Interviewer: What is the target, and where does the antibody sit?

Designer: It is a bacterial DUF2442 domain-containing protein. The antibody Fv covers a loop, its flanking helices and nearby surface. Every structure and binding outcome here comes from computation, not measurement.

Interviewer: The target sequence is: MNTDIKTIKALPDFKLQVELADGSRGVFDLRPHLGHPGMAALTDPAYFSRVTVLLGAATWPGGEDIAPETLAAQLQSLQVA

The starting antibody, numbered sequentially along each chain, is: VH: QVQLVESGGGLVKPGGSLRLSCVSSGFTFNDFFLSWVRQAPGGGLEWVANIGMDGGEAYYVDSVKGRFTSSRDNTKNSLFLQLNSLRAEDTGIYYCTRGETPFENWGQGTLVTVSS VL: DVVLTQSPLSLPVILGQPASISCRSSQSLLHKNGNYYLNWFQQRPGQSPRRLIYKASNRASGVPERFSGSGSGTDFTLEISRVEAEDVGIYYCMQLLHEPITFGQGTKVEIK

Predicted complex (target, then binder):
Amino acid sequence: MNTDIKTIKALPDFKLQVELADGSRGVFDLRPHLGHPGMAALTDPAYFSRVTVLLGAATWPGGEDIAPETLAAQLQSLQVA
Amino acid sequence: QVQLVESGGGLVKPGGSLRLSCVSSGFTFNDFFLSWVRQAPGGGLEWVANIGMDGGEAYYVDSVKGRFTSSRDNTKNSLFLQLNSLRAEDTGIYYCTRGETPFENWGQGTLVTVSS
Amino acid sequence: DVVLTQSPLSLPVILGQPASISCRSSQSLLHKNGNYYLNWFQQRPGQSPRRLIYKASNRASGVPERFSGSGSGTDFTLEISRVEAEDVGIYYCMQLLHEPITFGQGTKVEIK
């Protein structure tokens, strides 16, 4: 499985909508990870929304990132109506 | 009214173990990351561990990695810290804390003494 | 690790007079979101720490207006505009931008 992120979008409640390079799609919940000492700023919703993709990983302007393997392993399937 | 109450401290010999508890009330427990901070006899404060919101992951200061394990039981509004392989330098008052901005509310602390 | 250096370490004060405590960080505490991740705590004798200031300048709920925080980058100040007897205790700064979270060594405030 290619864990590189193709597209990413911030959702409410510290969630990320993600499409991987292999076409799989899902939602990643960041809340369990917000205790990480380097991620204090991500509790600000305006800043959280500035997520982008850099080198296949979810990344924020202040240098925060989520390991692609971690995100892919915890990605919850997107249920399309 | 936010309350945090630590317990489980005591006197233990080096190499021993203790399990600390923090029971909380007055807030929606699942919505906060939680922290352990300890205070040495000389007054210095050291961050020990964080645990993420809801069913979160734990993060530790390097000096306790592999020896301490933090966990939470969201159904009982409880935070735990398992202290293993204790050393004299682990002696101190252990506080639990929470906040929408970190470290807003602190418990009263529980004393851990590691001595021969 | 980010080192926070407080000055002075011991601060005798006079009731009704202003008091000031400095906290200097070995690295910038400015985040890309425009905030400074520096908190101030007060610990009265026999009590647990109490948060006074967060994000360098925001007064925590229930904290008297005589307490204020300022600063930017690496240099931060806690001010008490008019010292009261209840302000005796130890004051700590803390940074939470850089891993690991670190505290200053404390400033003991006591009445002359």

Take light-chain Y to W at position 37, where tyrosine rests against target A41. True or false: this favors binding.

Designer: False; it is predicted to disfavor binding. Tryptophan reaches both target A40 and A41, so lost contact doesn't explain it. The starting design remains the template, our best so far.

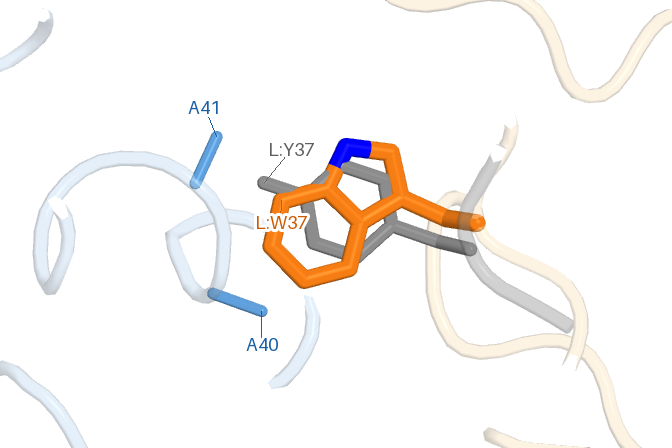
Light-chain Y to W at position 37 beside target A40 and A41, with the old side chain gray, the new orange and the target blue. In every panel, a dashed line is a polar contact in that particular model; a bond that most other predictions lack is treated as absent in the text.

Interviewer: Light-chain E99 lies against target P37. Is E to G at position 99 expected to increase affinity?

Designer: Yes, an increase is expected, and this mutant becomes the template. Glycine only grazes P37, while heavy-chain F33 gains contact with target L34. Removing a charged side chain beside proline may let the loop settle better.

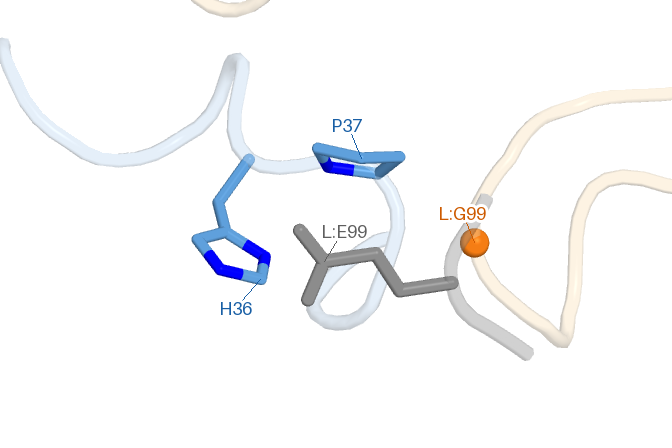
Light-chain E to G at position 99, with target H36 and P37.

Interviewer: Evaluate heavy-chain M to E at position 53 with light-chain Y to M at position 37: better, worse or equivalent?

Designer: The original methionine contacts target R31 and L34 and shares a backbone hydrogen bond with R31; the tyrosine now covers target A40 and A41. The prediction is a far worse binder, with no reliable pose. Either mutation could spoil nonpolar packing.

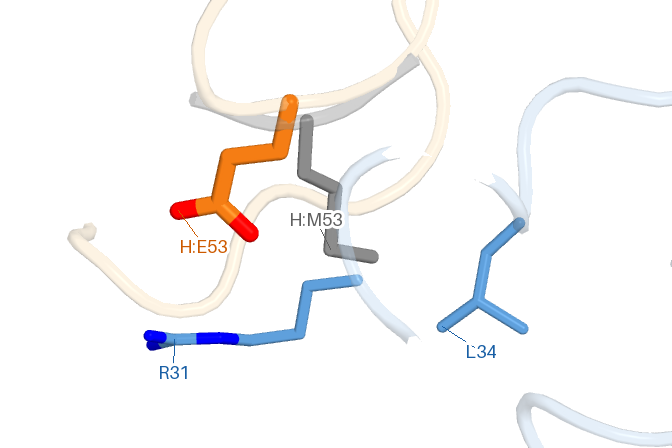
Heavy-chain M to E at position 53, with target R31 and L34.

Interviewer: Would heavy-chain G to L at position 52 plus light-chain G to I at position 99 beat the template?

Designer: The first glycine skims target R31, P32 and G35, the second P37. The mutant is predicted to fall far short and has no dependable placement. Added bulk may crowd either spot.

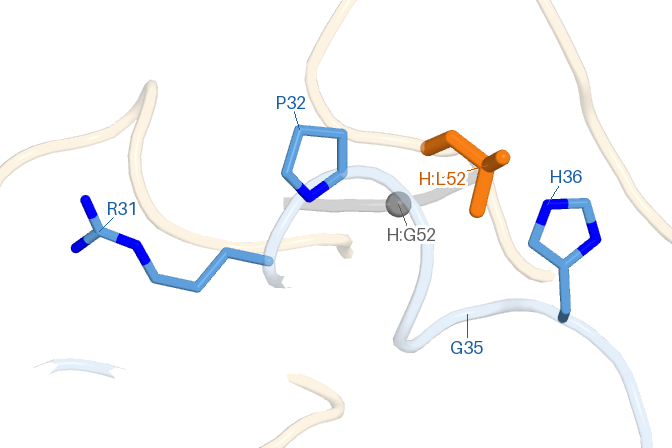
Heavy-chain G to L at position 52, with target R31, P32, G35 and H36.

Interviewer: Heavy-chain E100 brushes target T43. After E to Y at position 100, how well does the antibody bind?

Designer: Less well, the prediction says. Tyrosine reaches target F14, but heavy-chain F33 loses target L34. The new contact may come at the cost of fit on the central loop.

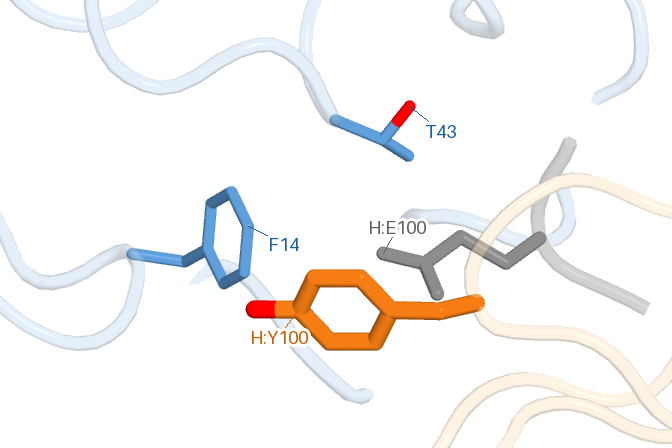
Heavy-chain E to Y at position 100, with target F14 and T43.

Interviewer: Do light-chain L to M at position 96 and G to F at position 99 make a better or worse binder?

Designer: Leucine meets target A40, and glycine grazes target P37. A far worse binder is predicted, without a trustworthy pose. Position 99 may lack room for a ring, though the methionine could also contribute.

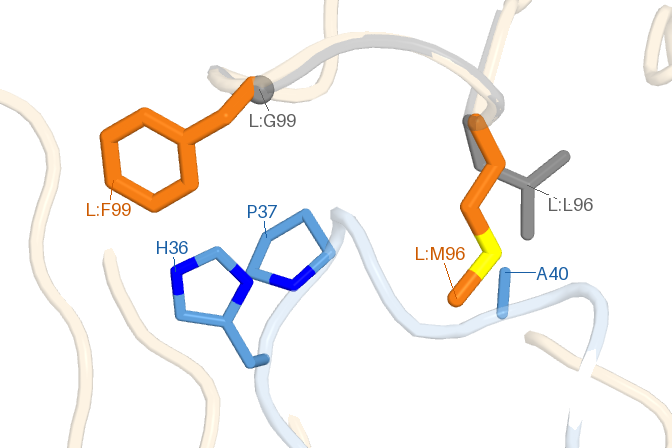
Light-chain L to M at position 96 and G to F at position 99, with target H36, P37 and A40.

Interviewer: Heavy-chain N30 hydrogen-bonds through its backbone to target R31. True or false: N to F at position 30 favors binding.

Designer: False; predicted binding is about the same, so the template stays. Phenylalanine keeps that bond, plausibly because it needs no particular side chain.

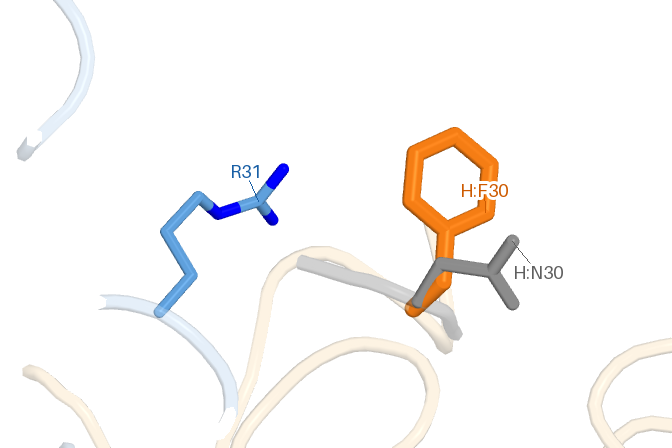
Heavy-chain N to F at position 30, with target R31.

Interviewer: Should heavy-chain E to V at position 57 with light-chain L to N at position 96 increase affinity?

Designer: The glutamate shares a backbone hydrogen bond with target P32, and the leucine contacts target A40. An increase is expected, and both mutations join the template. Valine keeps the bond and nestles against target P32 and H33, while asparagine only brushes target P37 and A40. A nonpolar side chain may suit those two rings, but neither mutation can be credited alone.

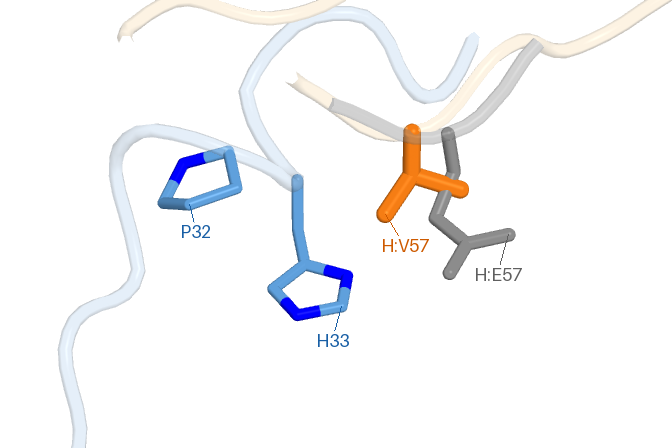
Heavy-chain E to V at position 57, with target P32 and H33.

Interviewer: Evaluate heavy-chain F to Y at position 32 and E to N at position 100.

Designer: The phenylalanine has no stable target contact, and the glutamate skims target T43. The mutant is computed to be equivalent and isn't kept. Tyrosine still makes no lasting contact and asparagine still skims T43, suggesting both are peripheral.

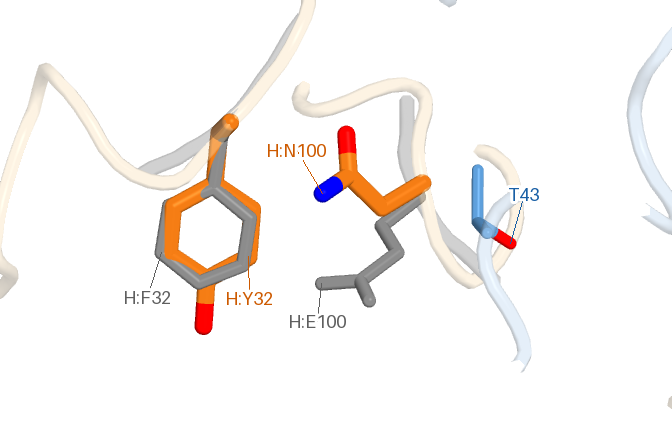
Heavy-chain F to Y at position 32 and E to N at position 100, with target T43.

Interviewer: Light-chain H98 lightly touches target P37. If built, would H to V at position 98 beat the template?

Designer: Probably not; it is predicted to fall far short, with no reliable pose. So faint a contact doesn't explain that. Histidine might support the shape of its own loop.

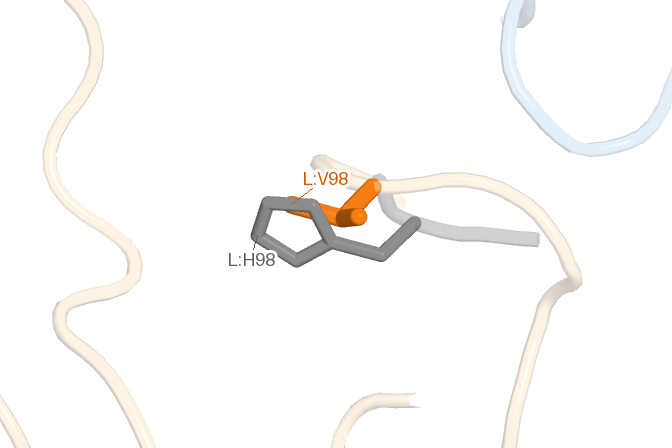
Light-chain H to V at position 98, overlaid on the template's pose.

Interviewer: How is binding after heavy-chain N to L at position 30 and Y to T at position 59?

Designer: The asparagine has its backbone bond to target R31, and the tyrosine spans target G35, H36 and P37. Modelled binding is much weaker. Leucine loses steady contact, threonine misses G35, and light-chain I101 loses P37. Threonine may be too short, though both mutations could matter.

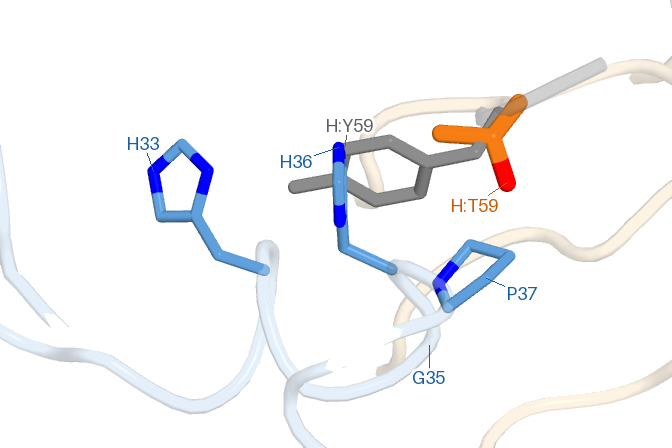
Heavy-chain Y to T at position 59, with target H33, G35, H36 and P37.

Interviewer: Do heavy-chain N to D at position 30 and F to M at position 33 make it better or worse?

Designer: The asparagine bonds to target R31, and the phenylalanine lies on target L34 and G35. Predicted binding stays comparable, so the template stands. Aspartate only grazes R31 and methionine keeps just G35. Heavy-chain D54 loses its salt bridge to R31, and light-chain I101 loses target P37. The contacts don't explain why these losses are tolerated.

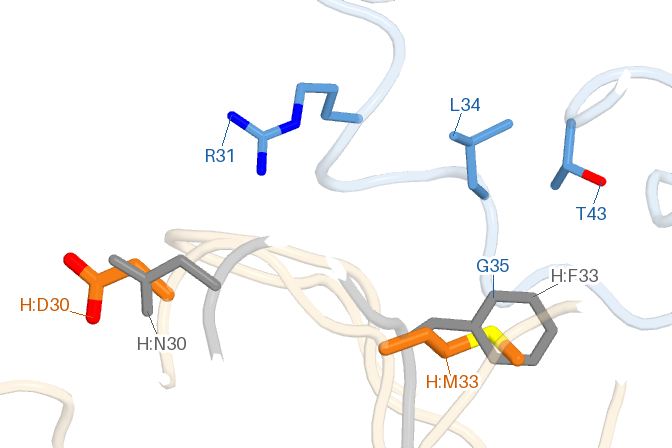
Heavy-chain N to D at position 30 and F to M at position 33, with target R31, L34, G35 and T43.

Interviewer: True or false: heavy-chain N to V at position 30 with Y to H at position 59 favors binding.

Designer: Again, asparagine bonds to target R31 and tyrosine covers target G35 through P37. False; predicted binding is strongly disfavored. Valine has no stable contact, and histidine keeps H36 and P37 but misses G35. A smaller ring may not suffice, although valine's effect can't be separated.

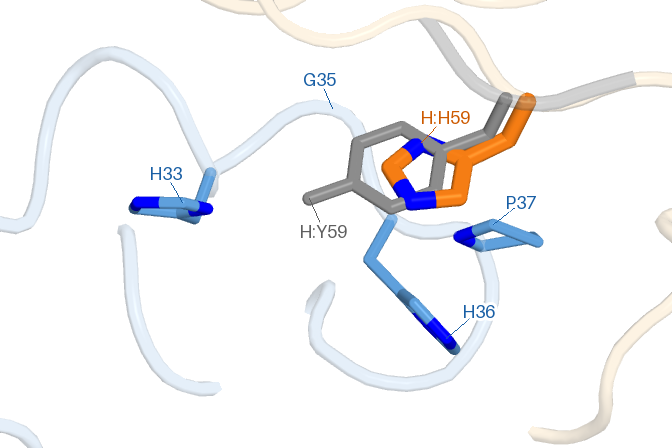
Heavy-chain Y to H at position 59, with target H33, G35, H36 and P37.

Interviewer: Light-chain N96 brushes target P37 and A40. Is N to P at position 96 expected to increase affinity?

Designer: No, a decrease is expected. Proline brushes the same residues, and heavy-chain E100 gains a backbone hydrogen bond to target T43. However, heavy-chain F33 loses target L34, while light-chain Y37 and I101 lose target A40 and P37, respectively. Proline's rigidity may shift the interface.

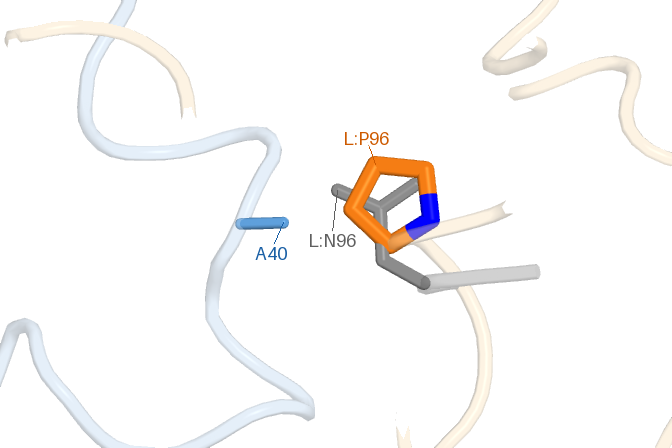
Light-chain N to P at position 96, with target A40.

Interviewer: Heavy-chain N50 touches target G35 and hydrogen-bonds to its backbone. Evaluate N to H at position 50.

Designer: A far worse binder is predicted, with no dependable placement. Histidine can form hydrogen bonds, but its ring probably fits poorly this close to the target's backbone.

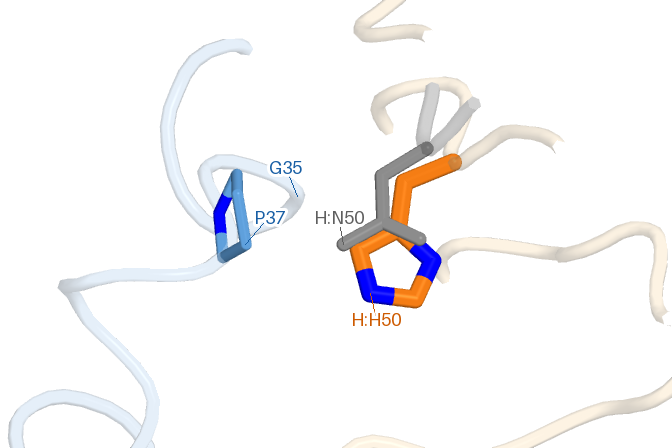
Heavy-chain N to H at position 50, with target G35 and P37.

Interviewer: Would heavy-chain N to W at position 50 with light-chain N to V at position 33 beat the template?

Designer: The first asparagine bonds to target G35, and the second leans on target Y47. The mutant is expected to fall far short, and its pose is uncertain. Crowding at position 50 would match the histidine result, but valine may contribute.

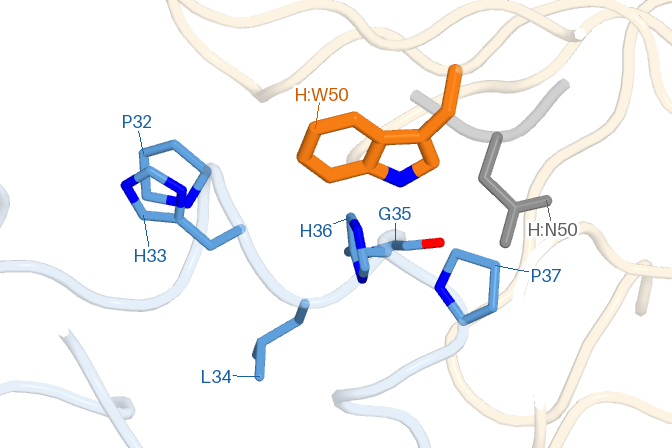
Heavy-chain N to W at position 50, with target P32 through P37.

Interviewer: Which design is best overall?

Designer: The one with heavy-chain E to V at position 57, plus light-chain L to N at position 96 and E to G at position 99. Its predicted binding is far better than the starting design's, with moderate confidence in the interface.

Its sequence is: VH: QVQLVESGGGLVKPGGSLRLSCVSSGFTFNDFFLSWVRQAPGGGLEWVANIGMDGGVAYYVDSVKGRFTSSRDNTKNSLFLQLNSLRAEDTGIYYCTRGETPFENWGQGTLVTVSS VL: DVVLTQSPLSLPVILGQPASISCRSSQSLLHKNGNYYLNWFQQRPGQSPRRLIYKASNRASGVPERFSGSGSGTDFTLEISRVEAEDVGIYYCMQNLHGPITFGQGTKVEIK

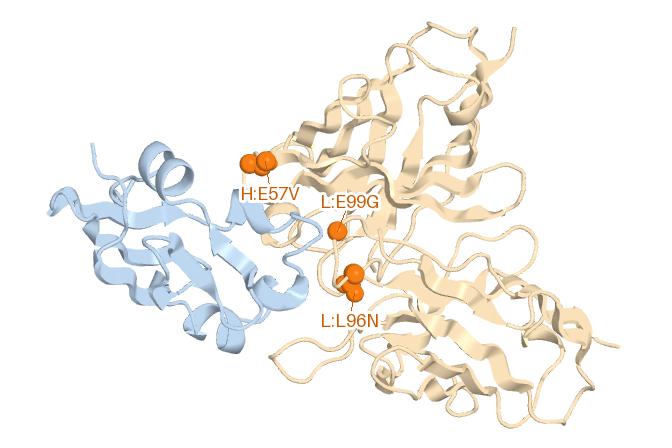
The final complex, with the target pale blue, the antibody pale orange and the mutated side chains as orange spheres.

Interviewer: What does this target want from a binder?

Designer: The predictions favor a close fit along target R31 through P37. On the heavy chain, that means small, polar N50 bonding to the target's backbone, broad aromatic Y59 and W47 against the loop, and nonpolar M53 and V57 on the helix. Heavy-chain F33 and acidic D54 add contacts that seem more negotiable.

On the light chain, they favor tiny glycine at 99, histidine at 98 and nonpolar I101 near target P37, and tyrosine at 37 over target A40 and A41. Light-chain H31, K32 and N33 extend the interface, with H31 hydrogen-bonding to target E64.

They disfavor rings at heavy-chain 50, tyrosine at heavy-chain 100, and light-chain tryptophan at 37, proline at 96 or valine at 98. Paired mutations also caution, less firmly, against bulk at heavy-chain 52 or light-chain 99, negative charge at heavy-chain 53, and smaller side chains at heavy-chain 59.